A glutamate on one of the target's helices, the second of an adjacent acidic pair, sits among aromatic, aliphatic and basic side chains of the starting antibody's heavy chain. The target is a DNA-binding protein, possibly a single domain of it, from an unclassified Candidatus Bathyarchaeota, and the binder is an Fv. Every structure and binding effect here is computed, not measured.

Target: MVPIANLCRRYLMEKSGRVREEVKWWVEVARKNLERAEASVERGDFEAAVFWSQQTVEFMLKALVLFKGMLPPKTHNLVELYGLVRDLVGDVAEELLSELTPYYSISRYPDIFPGVPVVHRNTALRFLKFSRELFRKACEVMGVEV

Starting design: VH: EVQLVESGGGLVKPGGSLKLSCTASGFTFSRSYMSWVRQTPEKRLEWVAFISPDSRTIYYPDTVKGRFTISRDNAENTLYLQMSSLKSEDTAIYYCARRKKLSFDYWGLGTTLTVSS VL: DIQMTQSPSSLSASLGGRVTITCKASQDIIDVLAWYQHKPGKGPRLLIHYADELQPGIPSRFSGSGSGRDYSFSISNLEPEDVATYYCLQSYKGSSFGAGTKLELK

In silico complex, binder last:
Amino acid sequence: MVPIANLCRRYLMEKSGRVREEVKWWVEVARKNLERAEASVERGDFEAAVFWSQQTVEFMLKALVLFKGMLPPKTHNLVELYGLVRDLVGDVAEELLSELTPYYSISRYPDIFPGVPVVHRNTALRFLKFSRELFRKACEVMGVEV
Amino acid sequence: EVQLVESGGGLVKPGGSLKLSCTASGFTFSRSYMSWVRQTPEKRLEWVAFISPDSRTIYYPDTVKGRFTISRDNAENTLYLQMSSLKSEDTAIYYCARRKKLSFDYWGLGTTLTVSS
Amino acid sequence: DIQMTQSPSSLSASLGGRVTITCKASQDIIDVLAWYQHKPGKGPRLLIHYADELQPGIPSRFSGSGSGRDYSFSISNLEPEDVATYYCLQSYKGSSFGAGTKLELK
Repeated sequence: MVPIANLCRRYLMEKSGRVREEVKWWVEVARKNLERAEASVERGDFEAAVFWSQQTVEFMLKALVLFKGMLPPKTHNLVELYGLVRDLVGDVAEELLSELTPYYSISRYPDIFPGVPVVHRNTALRFLKFSRELFRKACEVMGVEV
Repeated sequence: EVQLVESGGGLVKPGGSLKLSCTASGFTFSRSYMSWVRQTPEKRLEWVAFISPDSRTIYYPDTVKGRFTISRDNAENTLYLQMSSLKSEDTAIYYCARRKKLSFDYWGLGTTLTVSS
Repeated sequence: DIQMTQSPSSLSASLGGRVTITCKASQDIIDVLAWYQHKPGKGPRLLIHYADELQPGIPSRFSGSGSGRDYSFSISNLEPEDVATYYCLQSYKGSSFGAGTKLELK
């Protein structure tokens, strides 16, 4: 990461106020993803619940990357994204991020992505609770209303 | 078969230093989260260090932060704990432990550190 | 830091009986809780992770339950080999052990 390039990018975004609006957009999409995860648990669709939990966390971590003045990388790897923003959020259960990461590819078409068969209710609830807590903490860090 | 073998314990005076080692076998060490956990003479268990597979994430409790350094050599399947500024409260059996599913699923037999004047 | 309050500190029970040990966390740990058995001269043994998931090879007479901040561990049909000290562990934020419960047979 080139320090001069990052400094220039941050300066331009802060001056225009566009950083605040783009961060709010990422947070709003993440909030909708969290609502979808909650609804999926309620209807017993536990595979969808972990997918939306993963998407909630991914979008919030990308929002934090942008808030820090960096360009969010195009990745689904939650541990990699967390590494860029751990100074902002502090201790997070990185091992849960690692376990949640593969669910970005869980499909309603199960023949496309092997390796995540049945998602049990307890697994879906654990990741839902985790994603909700991370969402709330990230909003507090960024000073964004939920 | 998972095996974790600790070594390097001994008797040290307060303020001293000691380095513990743990040799791992029977699993892919380079892809595993690892920790050191100690048992005090009062039989309390205390986690003292955590390290990610690539060493990019390292955590310590406040009781040892700044005095203990966890590290790993993935080529040699070895975990380390460098301890400095040792206090009598650091007297314990030190276990090497593997992390899986946010648990310590395998432990060694431990190596004993005694900090005494 | 998350504090784990484990109760009781010691138990005495008869062969074939049932015991229950509890742990209370100072905050929600989202079921990231494990139970360990520790005997002198050995490393601790993982019995249960994620509050209620039994490790492979652990007898079904061991069980766990709970959610949020409140968790329980039970042993049914007590056997002589169950004489040990038992610990809970939260690993949601850092890692914190309960103080332990020493189990003895009458």

Binder residues carry H: or L: for the heavy or light chain, and target residues have no prefix. Numbering is sequential along each chain rather than by an antibody scheme.

That glutamate is Glu95. H:Tyr33, H:Phe50 and H:Leu102 lie against it, and H:Arg99 pairs with its charge, while H:Tyr33 and H:Thr57 hydrogen-bond to Glu94. The light chain covers Leu96, Glu99 and the helical face from Asn122 to Glu133.

## H:L102F

H:L102F is predicted to impair binding severely. The CDR-H3 leucine rests on Glu95 and Leu96, and with phenylalanine the Fv cannot be placed reliably. The rigid ring may be too large for this spot.

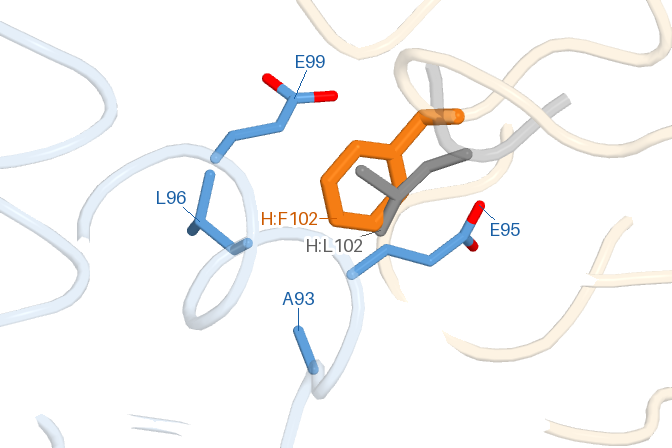
H:L102F beside Glu95 and Leu96, with the old side chain gray, the new one orange and target residues blue. Here and below, any dashes link polar atoms that lie close in one sampled model; only those that persist from model to model count as bonds in the text.

## H:K100H

Swapping in H:K100H is expected to give a stronger binder. Neither side chain at this CDR-H3 position holds a steady contact with the target, so the contacts do not explain the gain. This mutant becomes the working design.

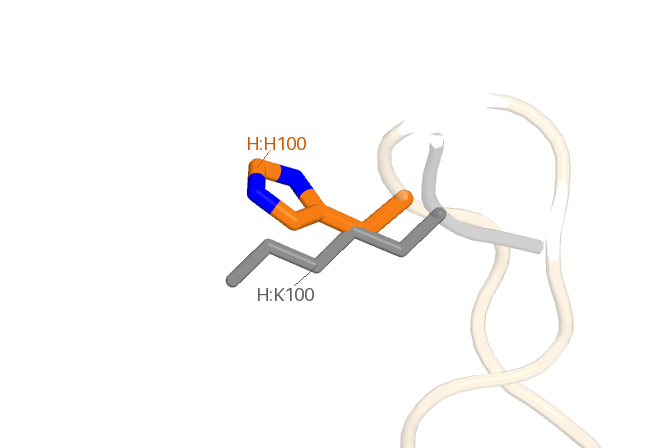
H:K100H, with no target residue near enough to draw.

## H:K101W and L:E53L

According to the prediction, the H:K101W, L:E53L mutant binds far worse than the working design. H:Lys101 only grazes Glu99, but L:Glu53 in CDR-L2 forms a salt bridge with Arg126. The mutant has no dependable pose. Trading complementary charges for hydrophobic groups is a plausible cause, though neither edit can be singled out.

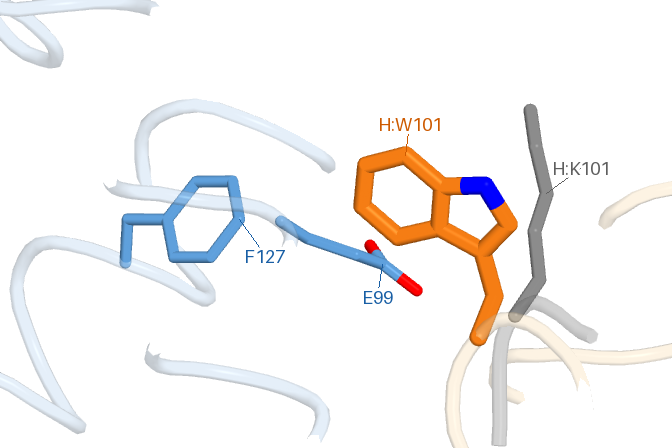
H:K101W near Glu99 and Phe127, with the mutant laid onto the earlier pose.

## L:D52H

When L:D52H is modeled, the complex is destabilized. The CDR-L2 aspartate hydrogen-bonds to Asn122, whereas histidine hardly reaches it. A short carboxylate is a good acceptor for an amide, and the imidazole apparently cannot reproduce its geometry.

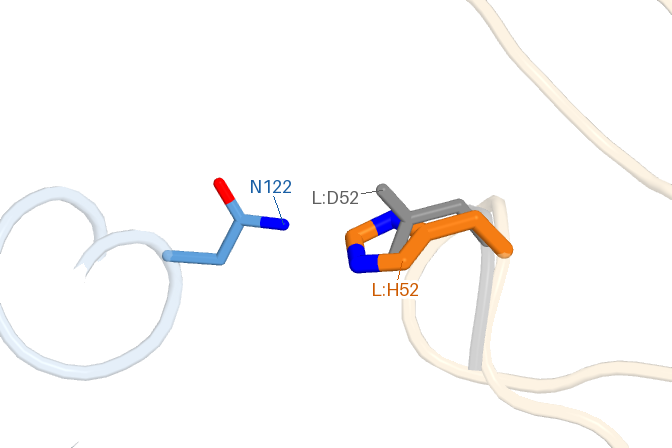
L:D52H beside Asn122.

## H:F50Y and L:Y92L

One would expect H:F50Y with L:Y92L to bind about as tightly as the working design. H:Tyr50 keeps its ring against Glu95 and adds a hydrogen bond to it. In CDR-L3, L:Tyr92 lies on Ala93 and Leu96 and hydrogen-bonds to Glu133; leucine loses that bond and most of the packing. A gain may be cancelling a loss, and neither edit is kept.

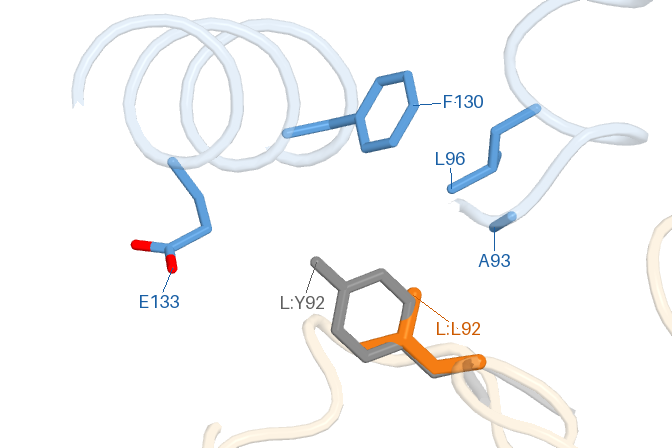
L:Y92L among Ala93, Leu96, Phe130 and Glu133.

## H:Y33W and H:R56N

For H:Y33W with H:R56N, the prediction is a large impairment. H:Tyr33 in CDR-H1 lies across Glu94 and Glu95 and hydrogen-bonds to the former, while H:Arg56 now only skims Arg86. No reliable pose emerges for the mutant. Tryptophan, bulkier and without the hydroxyl, is the likelier culprit, but the paired edits leave that open.

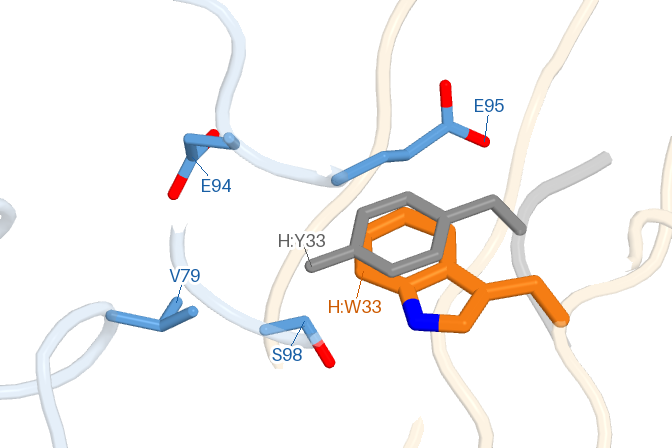
H:Y33W near Val79, Glu94, Glu95 and Ser98.

## L:Y92M

Swapping in L:Y92M is predicted to leave a much weaker binder. The pose moves, and instead of meeting Ala93, Leu96 and Glu133, the residue lies against Leu125 with a backbone hydrogen bond to Arg121. H:Tyr33 also loses its packing against Glu94, and H:Tyr59 its bond to Tyr82. Since leucine is tolerated here alongside H:F50Y, losing the tyrosine may not be the whole explanation.

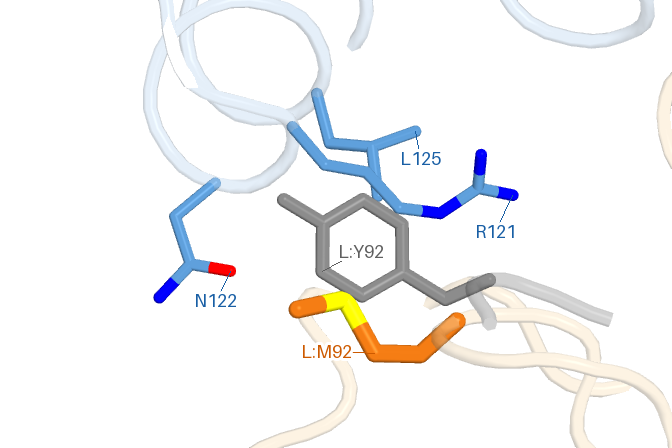
L:Y92M near Arg121, Asn122 and Leu125, with the old binder laid onto the mutant's pose.

## H:L102S

By the prediction, H:L102S binds better than the working design. Serine retains only a trace of the leucine's contact with Glu95 and Leu96, but L:Tyr50 now settles against Leu96. Taken with the phenylalanine result, this suggests that a small residue here lets the light chain seat more closely. The edit is carried forward.

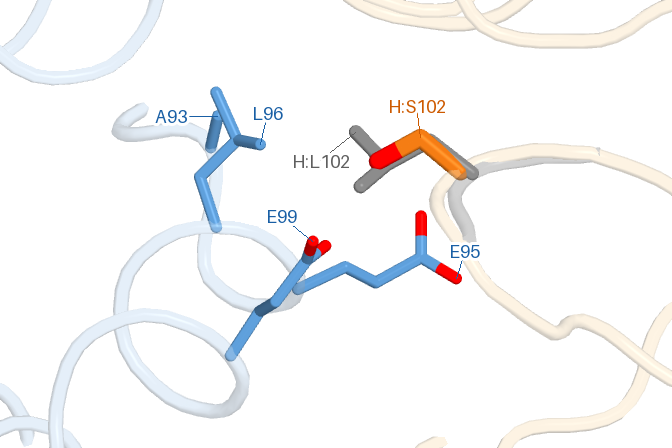
H:L102S beside Ala93, Glu95, Leu96 and Glu99.

## L:Y50D

With L:Y50D, the modeled complex is strongly destabilized. This CDR-L2 tyrosine lies against Leu96, Glu99 and Arg126 and hydrogen-bonds to Glu99. Aspartate makes a salt bridge with Arg126, but the Fv shifts, taking H:Tyr33 from Glu94 and Glu95 over to Ser98 and Glu99. The ion pair seems a poor exchange for the ring, and the new charge may also repel Glu99.

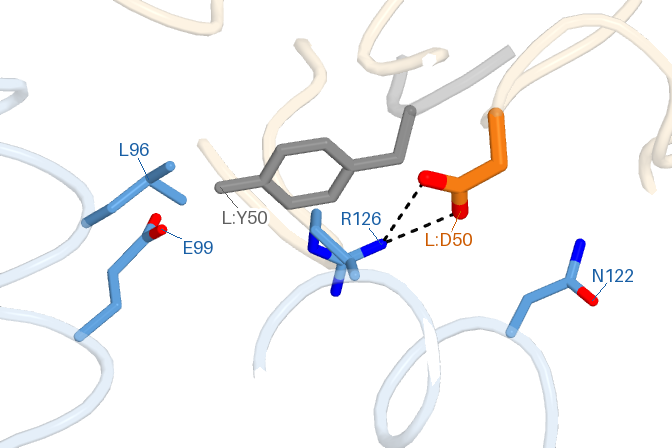
L:Y50D among Leu96, Glu99, Asn122 and Arg126.

## L:Y50N

One would expect L:Y50N to bind far more weakly than the working design. The tyrosine spans Leu96, Glu99 and Arg126, whereas asparagine yields no trustworthy placement. A neutral replacement also failing points to the lost ring and reach, beyond any effect of charge.

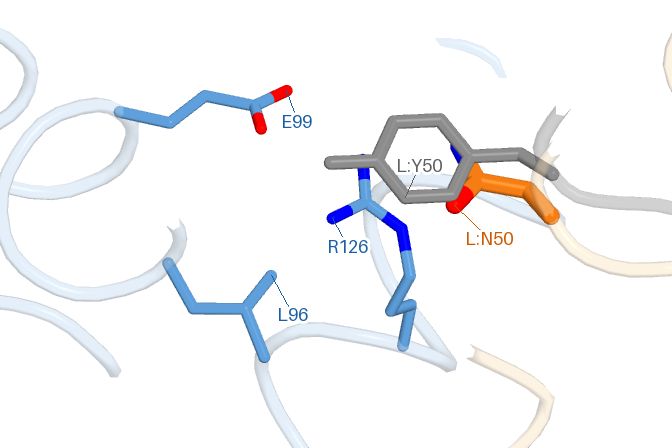
L:Y50N beside Leu96, Glu99 and Arg126.

## H:Y59V and L:D31G

H:Y59V with L:D31G is a predicted improvement. In CDR-H2, H:Tyr59 hydrogen-bonds to Tyr82 and leans on Asp91, while valine merely brushes Arg86 and Asp91. Neither L:Asp31 nor L:Gly31 makes a lasting contact. The contacts do not account for the gain, and neither edit can claim it alone. Both join the working design.

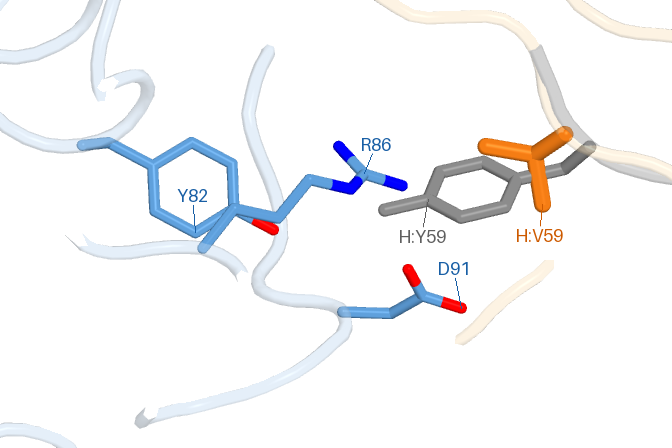
H:Y59V near Tyr82, Arg86 and Asp91.

## L:I30F and L:Y50H

Swapping in L:I30F and L:Y50H is expected to weaken binding greatly. L:Ile30 in CDR-L1 nestles against Lys129 and Phe130, and L:Tyr50 joins Leu96, Arg126 and Glu99. The mutant's pose is too uncertain to read. The result fits the other replacements of L:Tyr50, although crowding by phenylalanine could contribute.

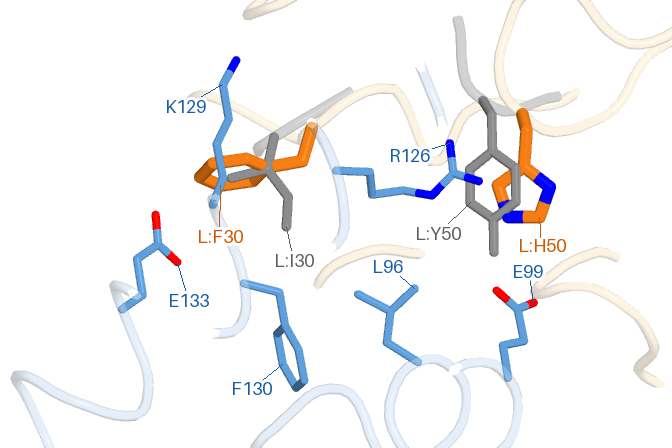
L:I30F and L:Y50H with Leu96, Glu99, Arg126, Lys129 and Phe130.

## H:F50Y and L:Y92K

According to the prediction, H:F50Y with L:Y92K binds worse than the working design. H:Tyr50 rests on Glu95 as phenylalanine does, this time without a hydrogen bond. L:Lys92 forms a salt bridge with Glu133 but gives up the tyrosine's packing against Ala93, Leu96 and Glu133. Charge pairing probably fails to repay that lost surface, though the lysine is not tested alone.

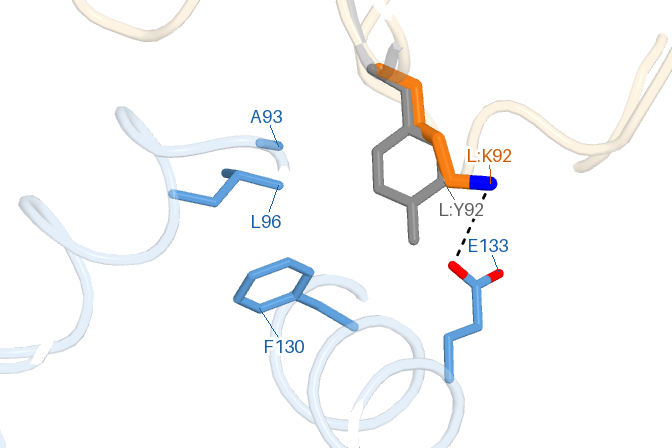
L:Y92K among Ala93, Leu96, Phe130 and Glu133.

## L:E53Y

When L:E53Y is modeled, the complex is severely destabilized. The glutamate now makes only glancing contact with Thr123 and Arg126, yet tyrosine leaves the Fv without a reliable pose. Such light contacts explain little, but attraction to Arg126, its earlier salt-bridge partner, may still matter.

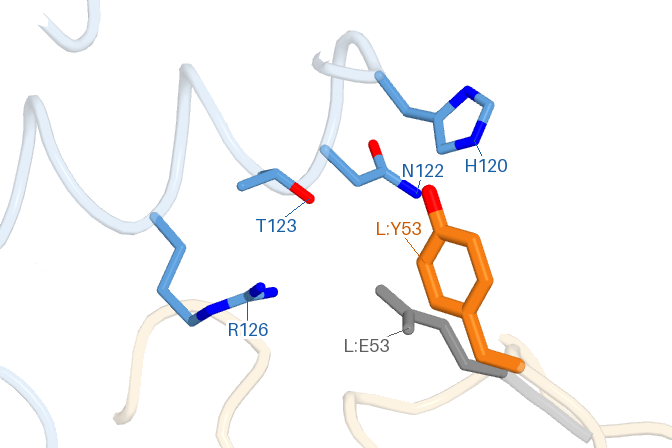
L:E53Y near His120, Asn122, Thr123 and Arg126, with the mutant laid onto the earlier pose.

## L:E53P

One would expect L:E53P to bind much more weakly than the working design. The pose changes: proline grazes His120 instead of Thr123 and Arg126, and L:Ile30 comes against Arg126. Proline may distort the loop, but what all the replacements here share is loss of the negative charge.

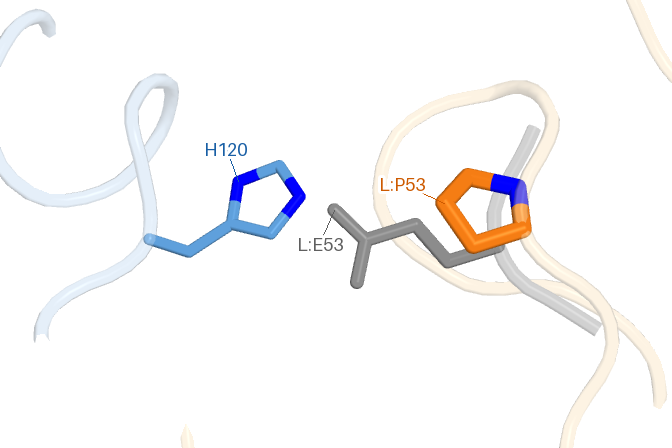
L:E53P near His120, with the old binder laid onto the mutant's pose.

## H:Y33N

H:Y33N brings a large predicted impairment. The tyrosine covers Glu94 and Glu95 and hydrogen-bonds to Glu94, and with asparagine no convincing complex forms. An amide can donate a hydrogen bond, but this one is presumably too short and offers too little surface.

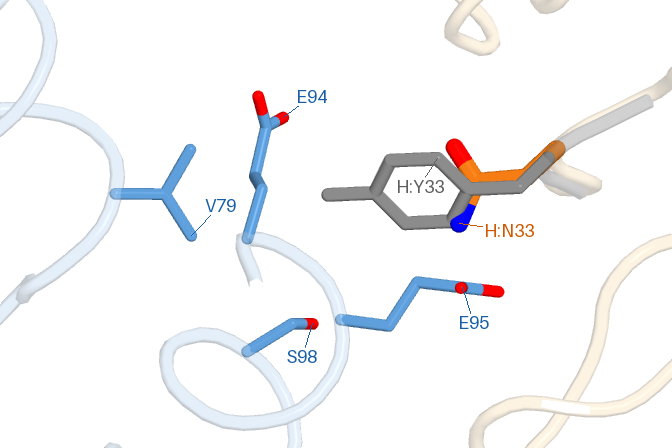
H:Y33N near Val79, Glu94, Glu95 and Ser98, with the mutant laid onto the earlier pose.

## The final design

The best design carries H:Y59V, H:K100H, H:L102S and L:D31G. It is predicted to bind far better than the start, and its interface is modeled with confidence.

Final design: VH: EVQLVESGGGLVKPGGSLKLSCTASGFTFSRSYMSWVRQTPEKRLEWVAFISPDSRTIVYPDTVKGRFTISRDNAENTLYLQMSSLKSEDTAIYYCARRHKSSFDYWGLGTTLTVSS VL: DIQMTQSPSSLSASLGGRVTITCKASQDIIGVLAWYQHKPGKGPRLLIHYADELQPGIPSRFSGSGSGRDYSFSISNLEPEDVATYYCLQSYKGSSFGAGTKLELK

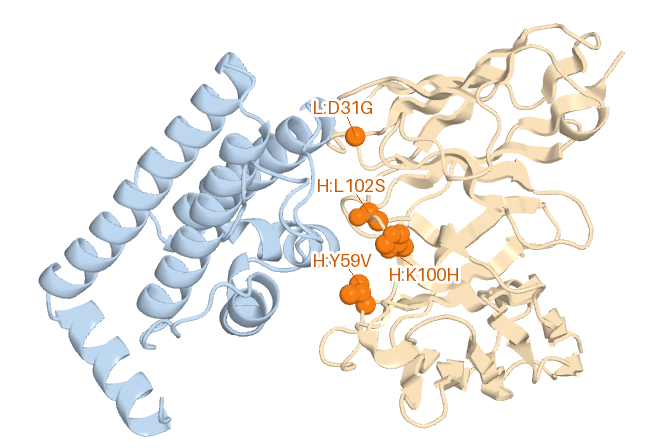
The final complex, with the target pale blue, the binder pale orange and side chains that differ from the start as orange spheres.

The predictions favor a heavy chain that meets the acidic pair with rings, hydroxyls and a positive charge: H:Tyr33 and H:Thr57 hydrogen-bonding to Glu94, and H:Tyr33, H:Phe50 and H:Arg99 around Glu95. In the light chain they favor tyrosines that cover Leu96 while bonding to a glutamate, L:Tyr50 to Glu99 and L:Tyr92 to Glu133. These are supported by aliphatic L:Ile30 against Lys129 and Phe130, the acceptor L:Asp52 at Asn122, and acidic L:Glu53 near Arg126.

The predicted gains come from residues that end up touching the target little or not at all: small H:Ser102, H:His100, and H:Val59 together with L:Gly31. The predictions argue against a bulky ring at H:102, against replacing H:Tyr33, L:Tyr50 or either of those CDR-L2 acids, and against trading a well-packed tyrosine for a salt bridge.